Side-chain changes in a nanobody designed against a bacterial monooxygenase

The target was a monooxygenase from Pseudomonadota: MHILVINFTAETTPEQFDDLVKEDAPVFAAIEGLIHKNFIFNHEEKTYGGVYMFESKAAVKAYMAGDVFKSVVENPEWSDHLVRHYEVHSEASDIQNKIKQSKT

The starting binder was a nanobody of 124 residues: QVQLVESGGGLVQAGGSLRLSCAASGRTSSIFAMGWFRRAPGKEREFVATINWDSGKLFYTDSVKGRFTISRDHAKNTVSLQMNSLRPEDTAVYYCAAKLLEVGEEEYTYKKYWGQGTRVTVSA

Modelled complex:
């Protein structure tokens, strides 16, 4: 599994941001290899973005070559994009998940 | 890591035209997009027009569509803004902006750089 993190700066109100993410959220259901996306925000610092869990690094690379990613980085009203991706340490993550599931 | 120099501002009567130009120097191979923002007196800086450097995809704010035309010259590393049918509300300091893409192994950074600005005054 591979995680993509995108952060950027935008001038937006909380209401405008809420409307935008609700409108955009269904688009991510069609992204090949995307397991889950958390839409993230910090209105005080005017920083926004997403944390994406992908099936693989190849799926991340395919997303970053696609139109949805291009629309994020091409938005002229958003700035200072930081795009990072990380491999998930599966053994450690599996240990934590198994422990949590055994308690529920 | 990129320097942006604007030119072409000035005073013009309503209904007139101006052409702004912005030349980029320094780390120009990393340019992802270039364009124009403006700041009217007492207001925040706002988006006017941008062009993606490689694809040529265009973006305009609604109030300038049909009146302003952005274009690029790869050979000169310049972006230009042809401003037609100017109105008094177009009066502002116009800033060139460049978005540079820096590619690392595990990180992409899209950083915005600004020019010094050029004043455009549209008299009634």
């Amino acid at each position: 599994m591979h995680i993509l993190v995108i952060n950027f700066t935008a001038e937006t109100t909380p209401e405008q941001f809420d409307d935008l993410v609700k409108e955009d959220a269904p688009v991510f259901a069609a992204i090949e290899g995307l397991i889950h996306k958390n839409f993230i925000f910090n209105h005080e610092e005017k920083t926004y973005g997403g944390v994406y869990m992908f099936e693989s690094k190849a799926a991340v690379k395919a997303y970053m070559a696609g139109d949805v990613f291009k629309s994020v980085v091409e938005n002229p009203e958003w700035s200072d994009h930081l795009v990072r991706h990380y491999e998930v340490h599966s053994e450690a993550s599996d240990i934590q998940n198994k422990i949590k599931q055994s308690k529920t | 890591q990129v320097q942006l120099v604007e030119s072409g501002g000035g005073l013009v009567q309503a209904g007139g035209s101006l052409r702004l130009s912005c030349a980029a120097s320094g780390r120009t191979s990393s340019i992802f997009a270039m364009g124009w923002f403006r700041r009217a007196p007492g207001k925040e800086r706002e988006f006017v027009a941008t062009i993606n450097w490689d694809s040529g995809k265009l973006f305009y704010t609604d109030s300038v569509k049909g009146r302003f035309t952005i274009s690029r010259d790869h050979a000169k590393n310049t972006v230009s803004l042809q401003m037609n049918s100017l109105r008094p509300e177009d009066t502002a300091v116009y800033y060139c902006a460049a978005k540079l893409l820096e590619v690392g192994e595990e990180e992409y950074t899209y950083k915005k750089y600004w020019g010094q600005g050029t004043r455009v005054t549209v008299s009634a």

The site comprised a target helix bearing Val73 and Glu74, a loop from Asn75 to Asp80, and a strand from His81 to His85. The nanobody's first and second complementarity-determining regions (CDR1 and CDR2) and its framework residue Phe47 met the helix end and loop, while CDR3 ran alongside the strand. Numbering is sequential along each chain and follows no antibody scheme. All structures and outcomes were computed, and none was checked by experiment. Each mutant was made from, and compared with, the best design so far, called the template.

The N52D change in CDR2 was predicted to hurt binding. Asn52 had lain against the target's Glu74 and hydrogen-bonded to it, whereas the mutant could not be placed reliably. Aspartate lacks the amide's hydrogen-bond donor, and its charge probably repelled the glutamate.

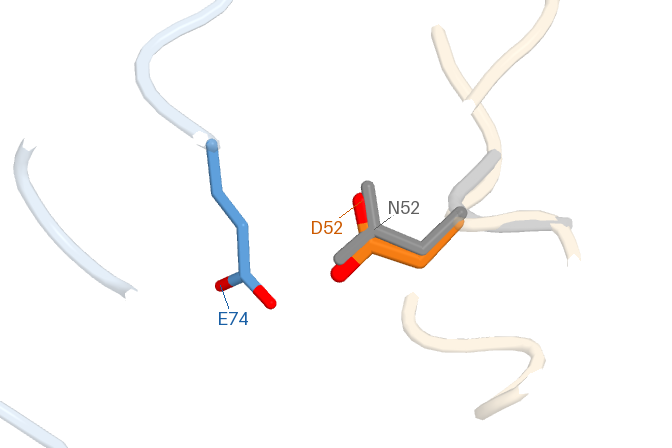
N52D is overlaid on the template's pose beside Glu74, with the old side chain in gray, the new one in orange and the target in blue. These views use one predicted model apiece and draw its polar contacts as dashes; some don't hold up in repeat predictions, and the text doesn't count them.

Y110R, in CDR3, appeared detrimental to modelled binding. Tyr110 had rested on the target's Val73 and His81 while its backbone bonded to those of Asp80 and His81. No dependable arrangement emerged with arginine, suggesting that a flexible, charged chain was a poor substitute for the ring.

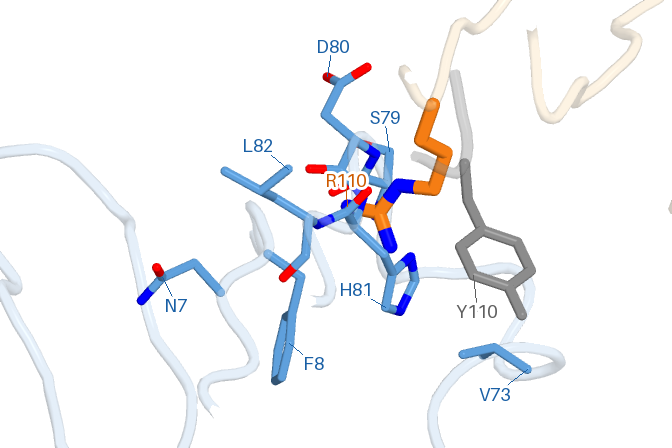
Y110R is overlaid on the template's pose among target residues including Val73, Asp80 and His81.

K112F, also in CDR3, was a predicted regression from the template. Lys112 had touched Ser79 in the target loop, and with phenylalanine the binding mode became uncertain. A rigid hydrophobic ring may have been ill suited to this polar stretch.

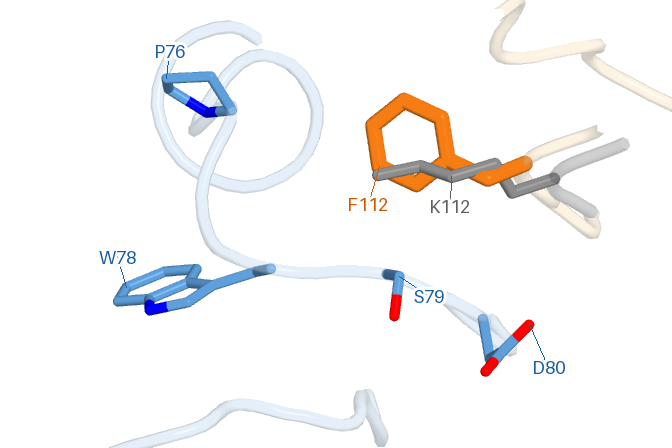
K112F is shown with target residues Pro76, Trp78, Ser79 and Asp80.

For K112Q, the computed consequence was that binding improved. Glutamine kept the contact with the target's Ser79, and a backbone hydrogen bond now linked the residue to Asp80. A neutral polar side chain may have let this part of CDR3 settle better against the loop. This mutant became the template.

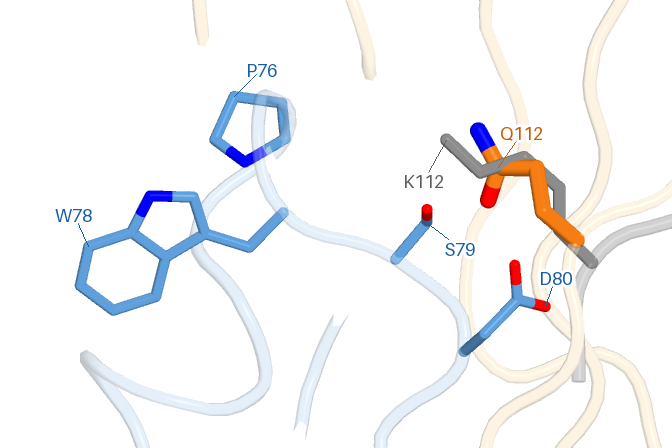
K112Q is shown with target residues Pro76, Trp78, Ser79 and Asp80.

Once N52R was in the sequence, predicted affinity was far lower. Arginine might in principle have replaced the hydrogen bond to the target's Glu74 with a salt bridge, but no convincing complex resulted. The binder's Lys57 already paired with that glutamate, so another long cation may have competed with it.

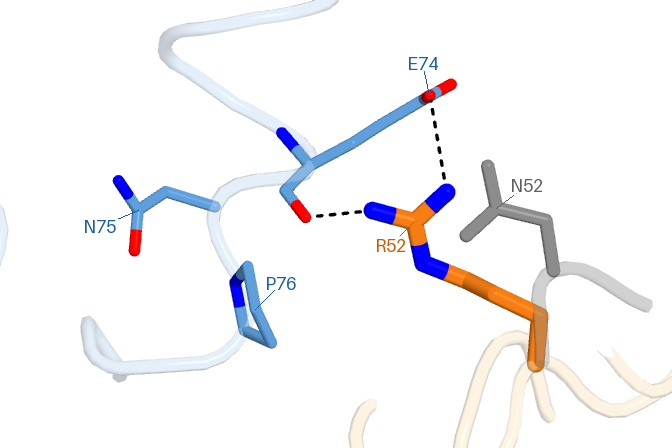
N52R is shown near target residues Glu74, Asn75 and Pro76.

The K111R change in CDR3 was neutral for predicted binding. Lysine and arginine alike only grazed the target's Asp80, as might be expected of a peripheral position. The binder's Tyr110 gained a contact with the target's Val83, without evident benefit, and the template kept its lysine.

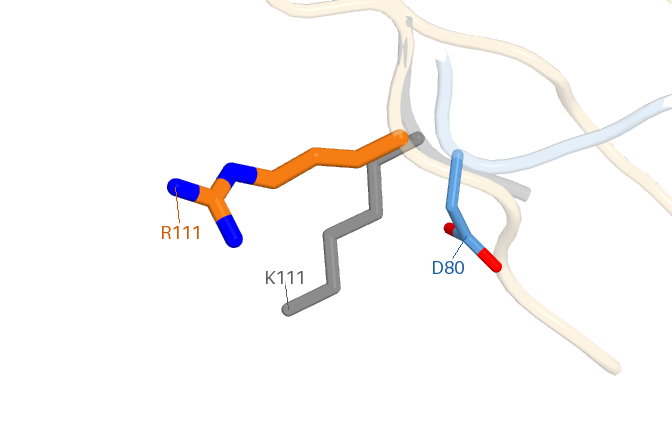
K111R is shown beside the target's Asp80.

F32I, in CDR1, appeared severely detrimental to computed binding. Phe32 had covered Val73 and Glu74 at the end of the target helix, and the mutant had no well-defined position. Isoleucine is also hydrophobic, but its shorter, branched shape probably could not reproduce the broad face of the ring.

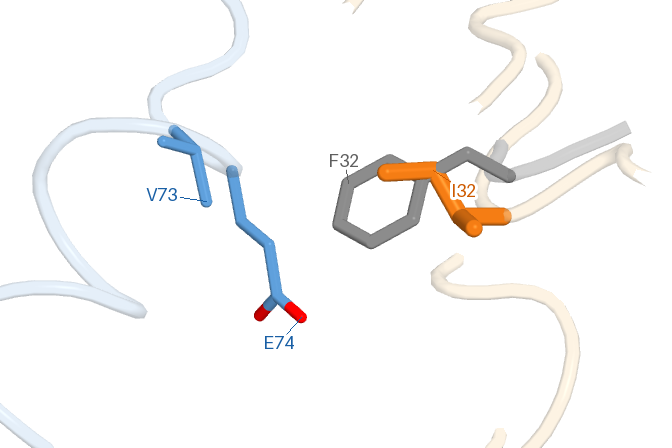
F32I is shown with target residues Val73 and Glu74.

F32Y represented a step down from the template in predicted binding. Tyrosine lay against the target's Val73 and Glu74 just as phenylalanine had, so the contacts did not explain the loss. One possibility was that the added hydroxyl gave up water without finding a new partner.

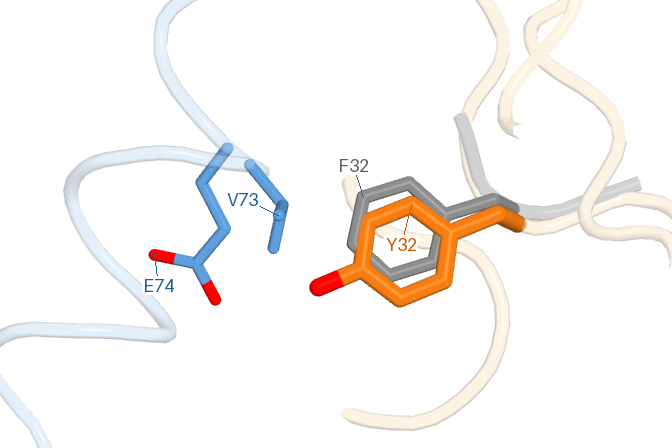
F32Y is shown with target residues Val73 and Glu74.

In the case of K99I, in CDR3, modelled binding worsened greatly. Lys99 had hydrogen-bonded to the target backbone at Val73, Asn75 and Trp78, where the helix gives way to the loop. An ammonium group suits the exposed carbonyl oxygens of a helix end. The isoleucine side chain can donate no such bonds, which probably explained why no reliable complex was obtained.

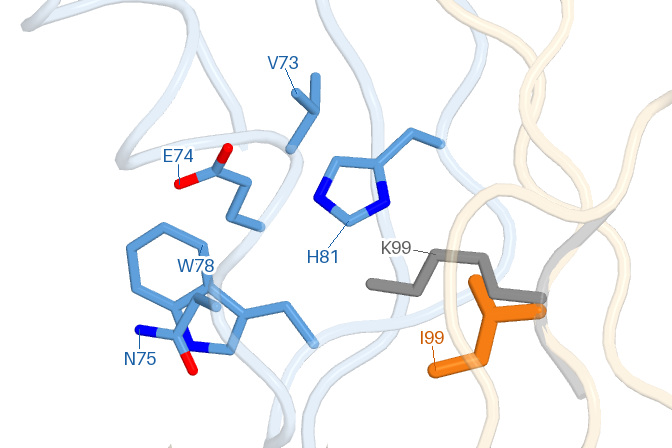
K99I is overlaid on the template's pose among target residues including Val73, Asn75 and Trp78.

With Y110F in the sequence, expected affinity was much lower. The mutation removed only a hydroxyl from the ring that had met the target's Val73 and His81, yet the nanobody could no longer be positioned with confidence. The hydroxyl therefore seemed important, although the contacts did not show why, since the hydrogen bonds of Tyr110 had come from its backbone.

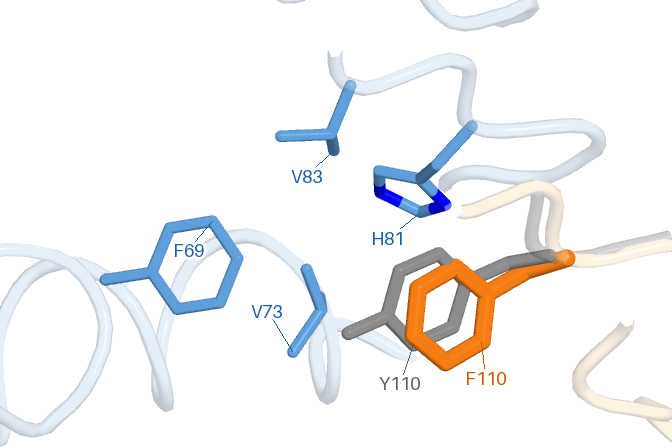
Y110F is shown with target residues Phe69, Val73, His81 and Val83.

The Y108N change in CDR3 helped predicted binding. Tyr108 had leaned on the target's Met64 and Val83 and paired with the Val83 backbone, and asparagine retained only the pairing. Lost packing did not itself account for a gain, but the smaller residue may have let CDR3 lie more comfortably along the strand. The mutation joined K112Q in the template.

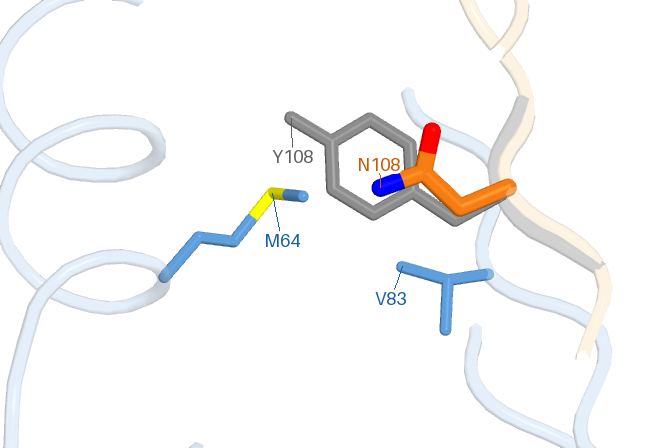
Y108N is shown with target residues Met64 and Val83.

Y110I appeared highly damaging to modelled binding. In this template Tyr110 touched the target's Val83 as well as Val73 and His81, and still paired with the backbone of Asp80 and His81. Isoleucine gave no trustworthy placement. Together with the phenylalanine result, this suggested that hydrophobicity alone was insufficient here.

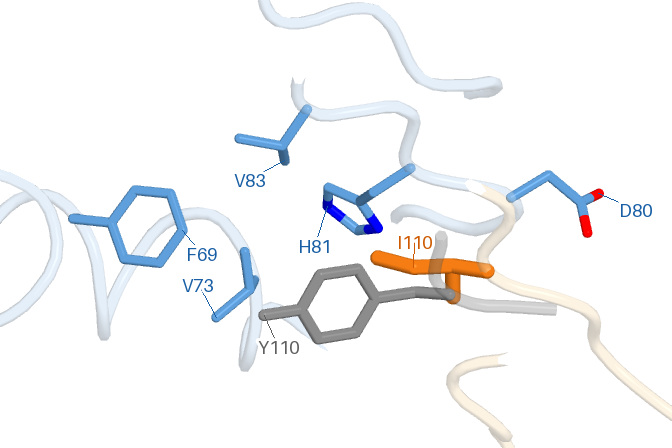
Y110I is overlaid on the template's pose among target residues including Val73, His81 and Val83.

F32Q was a large predicted regression from the template. The ring's contact with the target's Val73 and Glu74 gave way to an uncertain binding mode. Only tyrosine among the replacements had preserved that contact, so the helix end seemed to favor a flat aromatic partner.

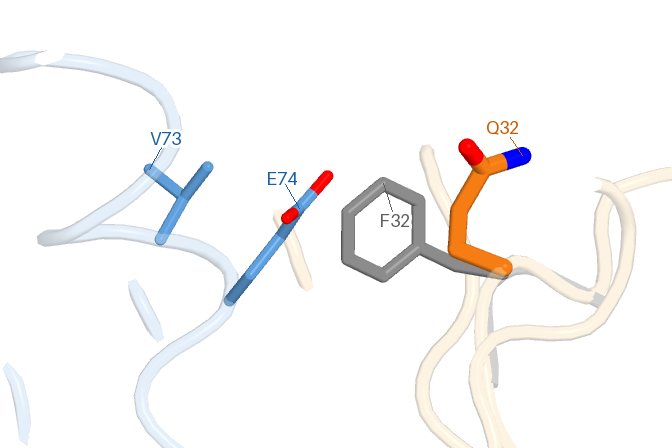
F32Q is shown with target residues Val73 and Glu74.

For E106Y, in CDR3, the prediction was that binding improved. Glu106 had rested against the target's His85 and paired with its backbone, and tyrosine kept only the pairing. The glutamate's salt bridge to the target's Lys57, seen in the starting design, was already absent from the template, so the charge may have been dispensable. No new contact explained the gain. The mutant became the template.

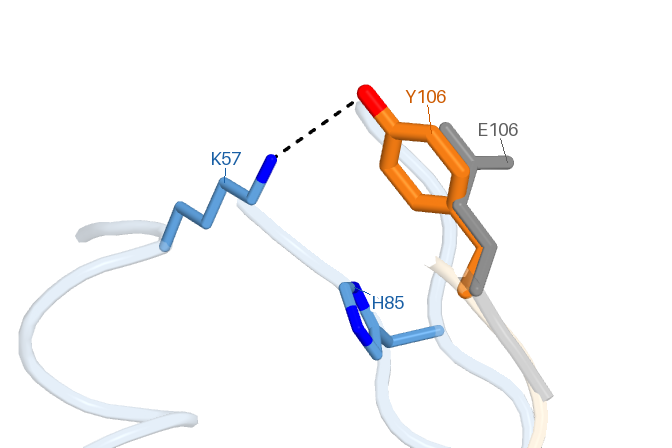
E106Y is shown with target residues Lys57 and His85.

Once T50I was introduced into CDR2, computed affinity was essentially unchanged. Threonine and isoleucine both touched the target's Pro76, perhaps because they share a branched shape. Elsewhere, the binder's Glu105 gained a salt bridge to the target's Lys57, while the binder's Lys99 lost its bond to the Asn75 backbone. The mutation was not carried forward.

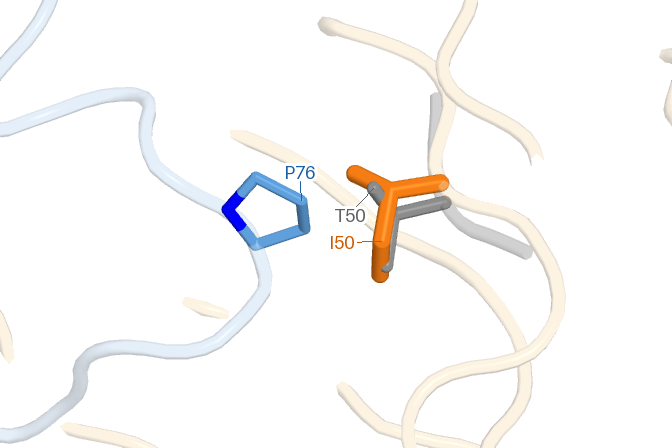
T50I is shown beside the target's Pro76.

The N52F change made little difference to predicted binding. Phenylalanine stayed against the target's Glu74 without the hydrogen bond of asparagine. The binder's Glu105 again reached the target's Lys57, while its Lys99 and Tyr110 lost bonds to the target backbone at Val73 and Asp80, respectively. Tolerance of this large neutral ring suggested that charge, more than size or a missing hydrogen bond, had penalized aspartate and arginine. The template kept Asn52.

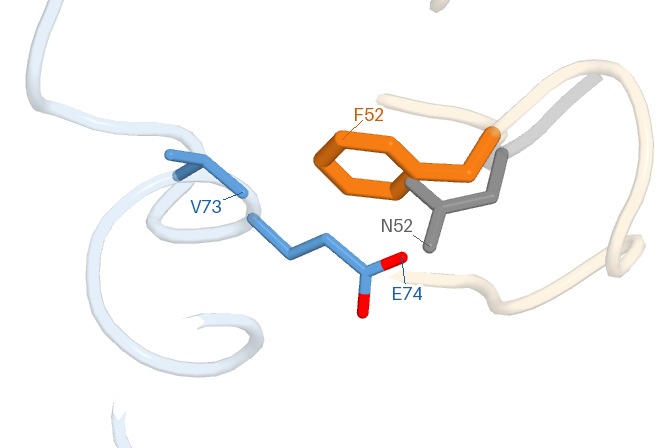
N52F is shown with target residues Val73 and Glu74.

The best design overall carried E106Y, Y108N and K112Q: QVQLVESGGGLVQAGGSLRLSCAASGRTSSIFAMGWFRRAPGKEREFVATINWDSGKLFYTDSVKGRFTISRDHAKNTVSLQMNSLRPEDTAVYYCAAKLLEVGEYENTYKQYWGQGTRVTVSA

It was predicted to bind far better than the starting nanobody, although confidence in its modelled interface was only moderate.

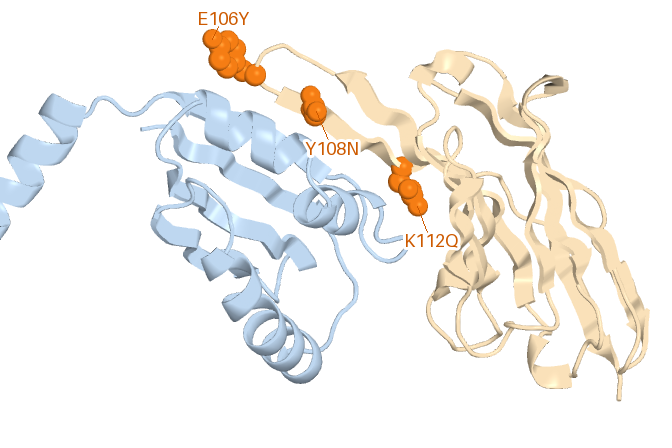
The final complex is shown with the target in pale blue, the binder in pale orange and the side chains changed by E106Y, Y108N and K112Q as orange spheres.

Against this target, the predictions favored a binder that held the helix end with Phe32, offered Lys99 to the backbone around it, and set Tyr110 against the target's Val73 and His81. Every replacement tried at these positions lowered predicted binding, even the addition or removal of a hydroxyl. Along the target strand, backbone pairing seemed to matter more than side-chain packing at binder positions 106 and 108, where tyrosine and asparagine, respectively, were preferred. Beside the target loop, position 112 did best with neutral, polar glutamine.

Salt bridges from the binder's Lys57 and Glu107 to the target's Glu74 and Arg84, and the binder's Phe47 and Phe59 around the target's Pro76, completed the modelled interface but were not tested by mutation. Binder positions 50 and 111 tolerated substitutes of similar shape or charge. The predictions argued against a charge of either sign at position 52, phenylalanine at position 112, and any assumption that a generic hydrophobic residue could stand in for Phe32, Lys99 or Tyr110.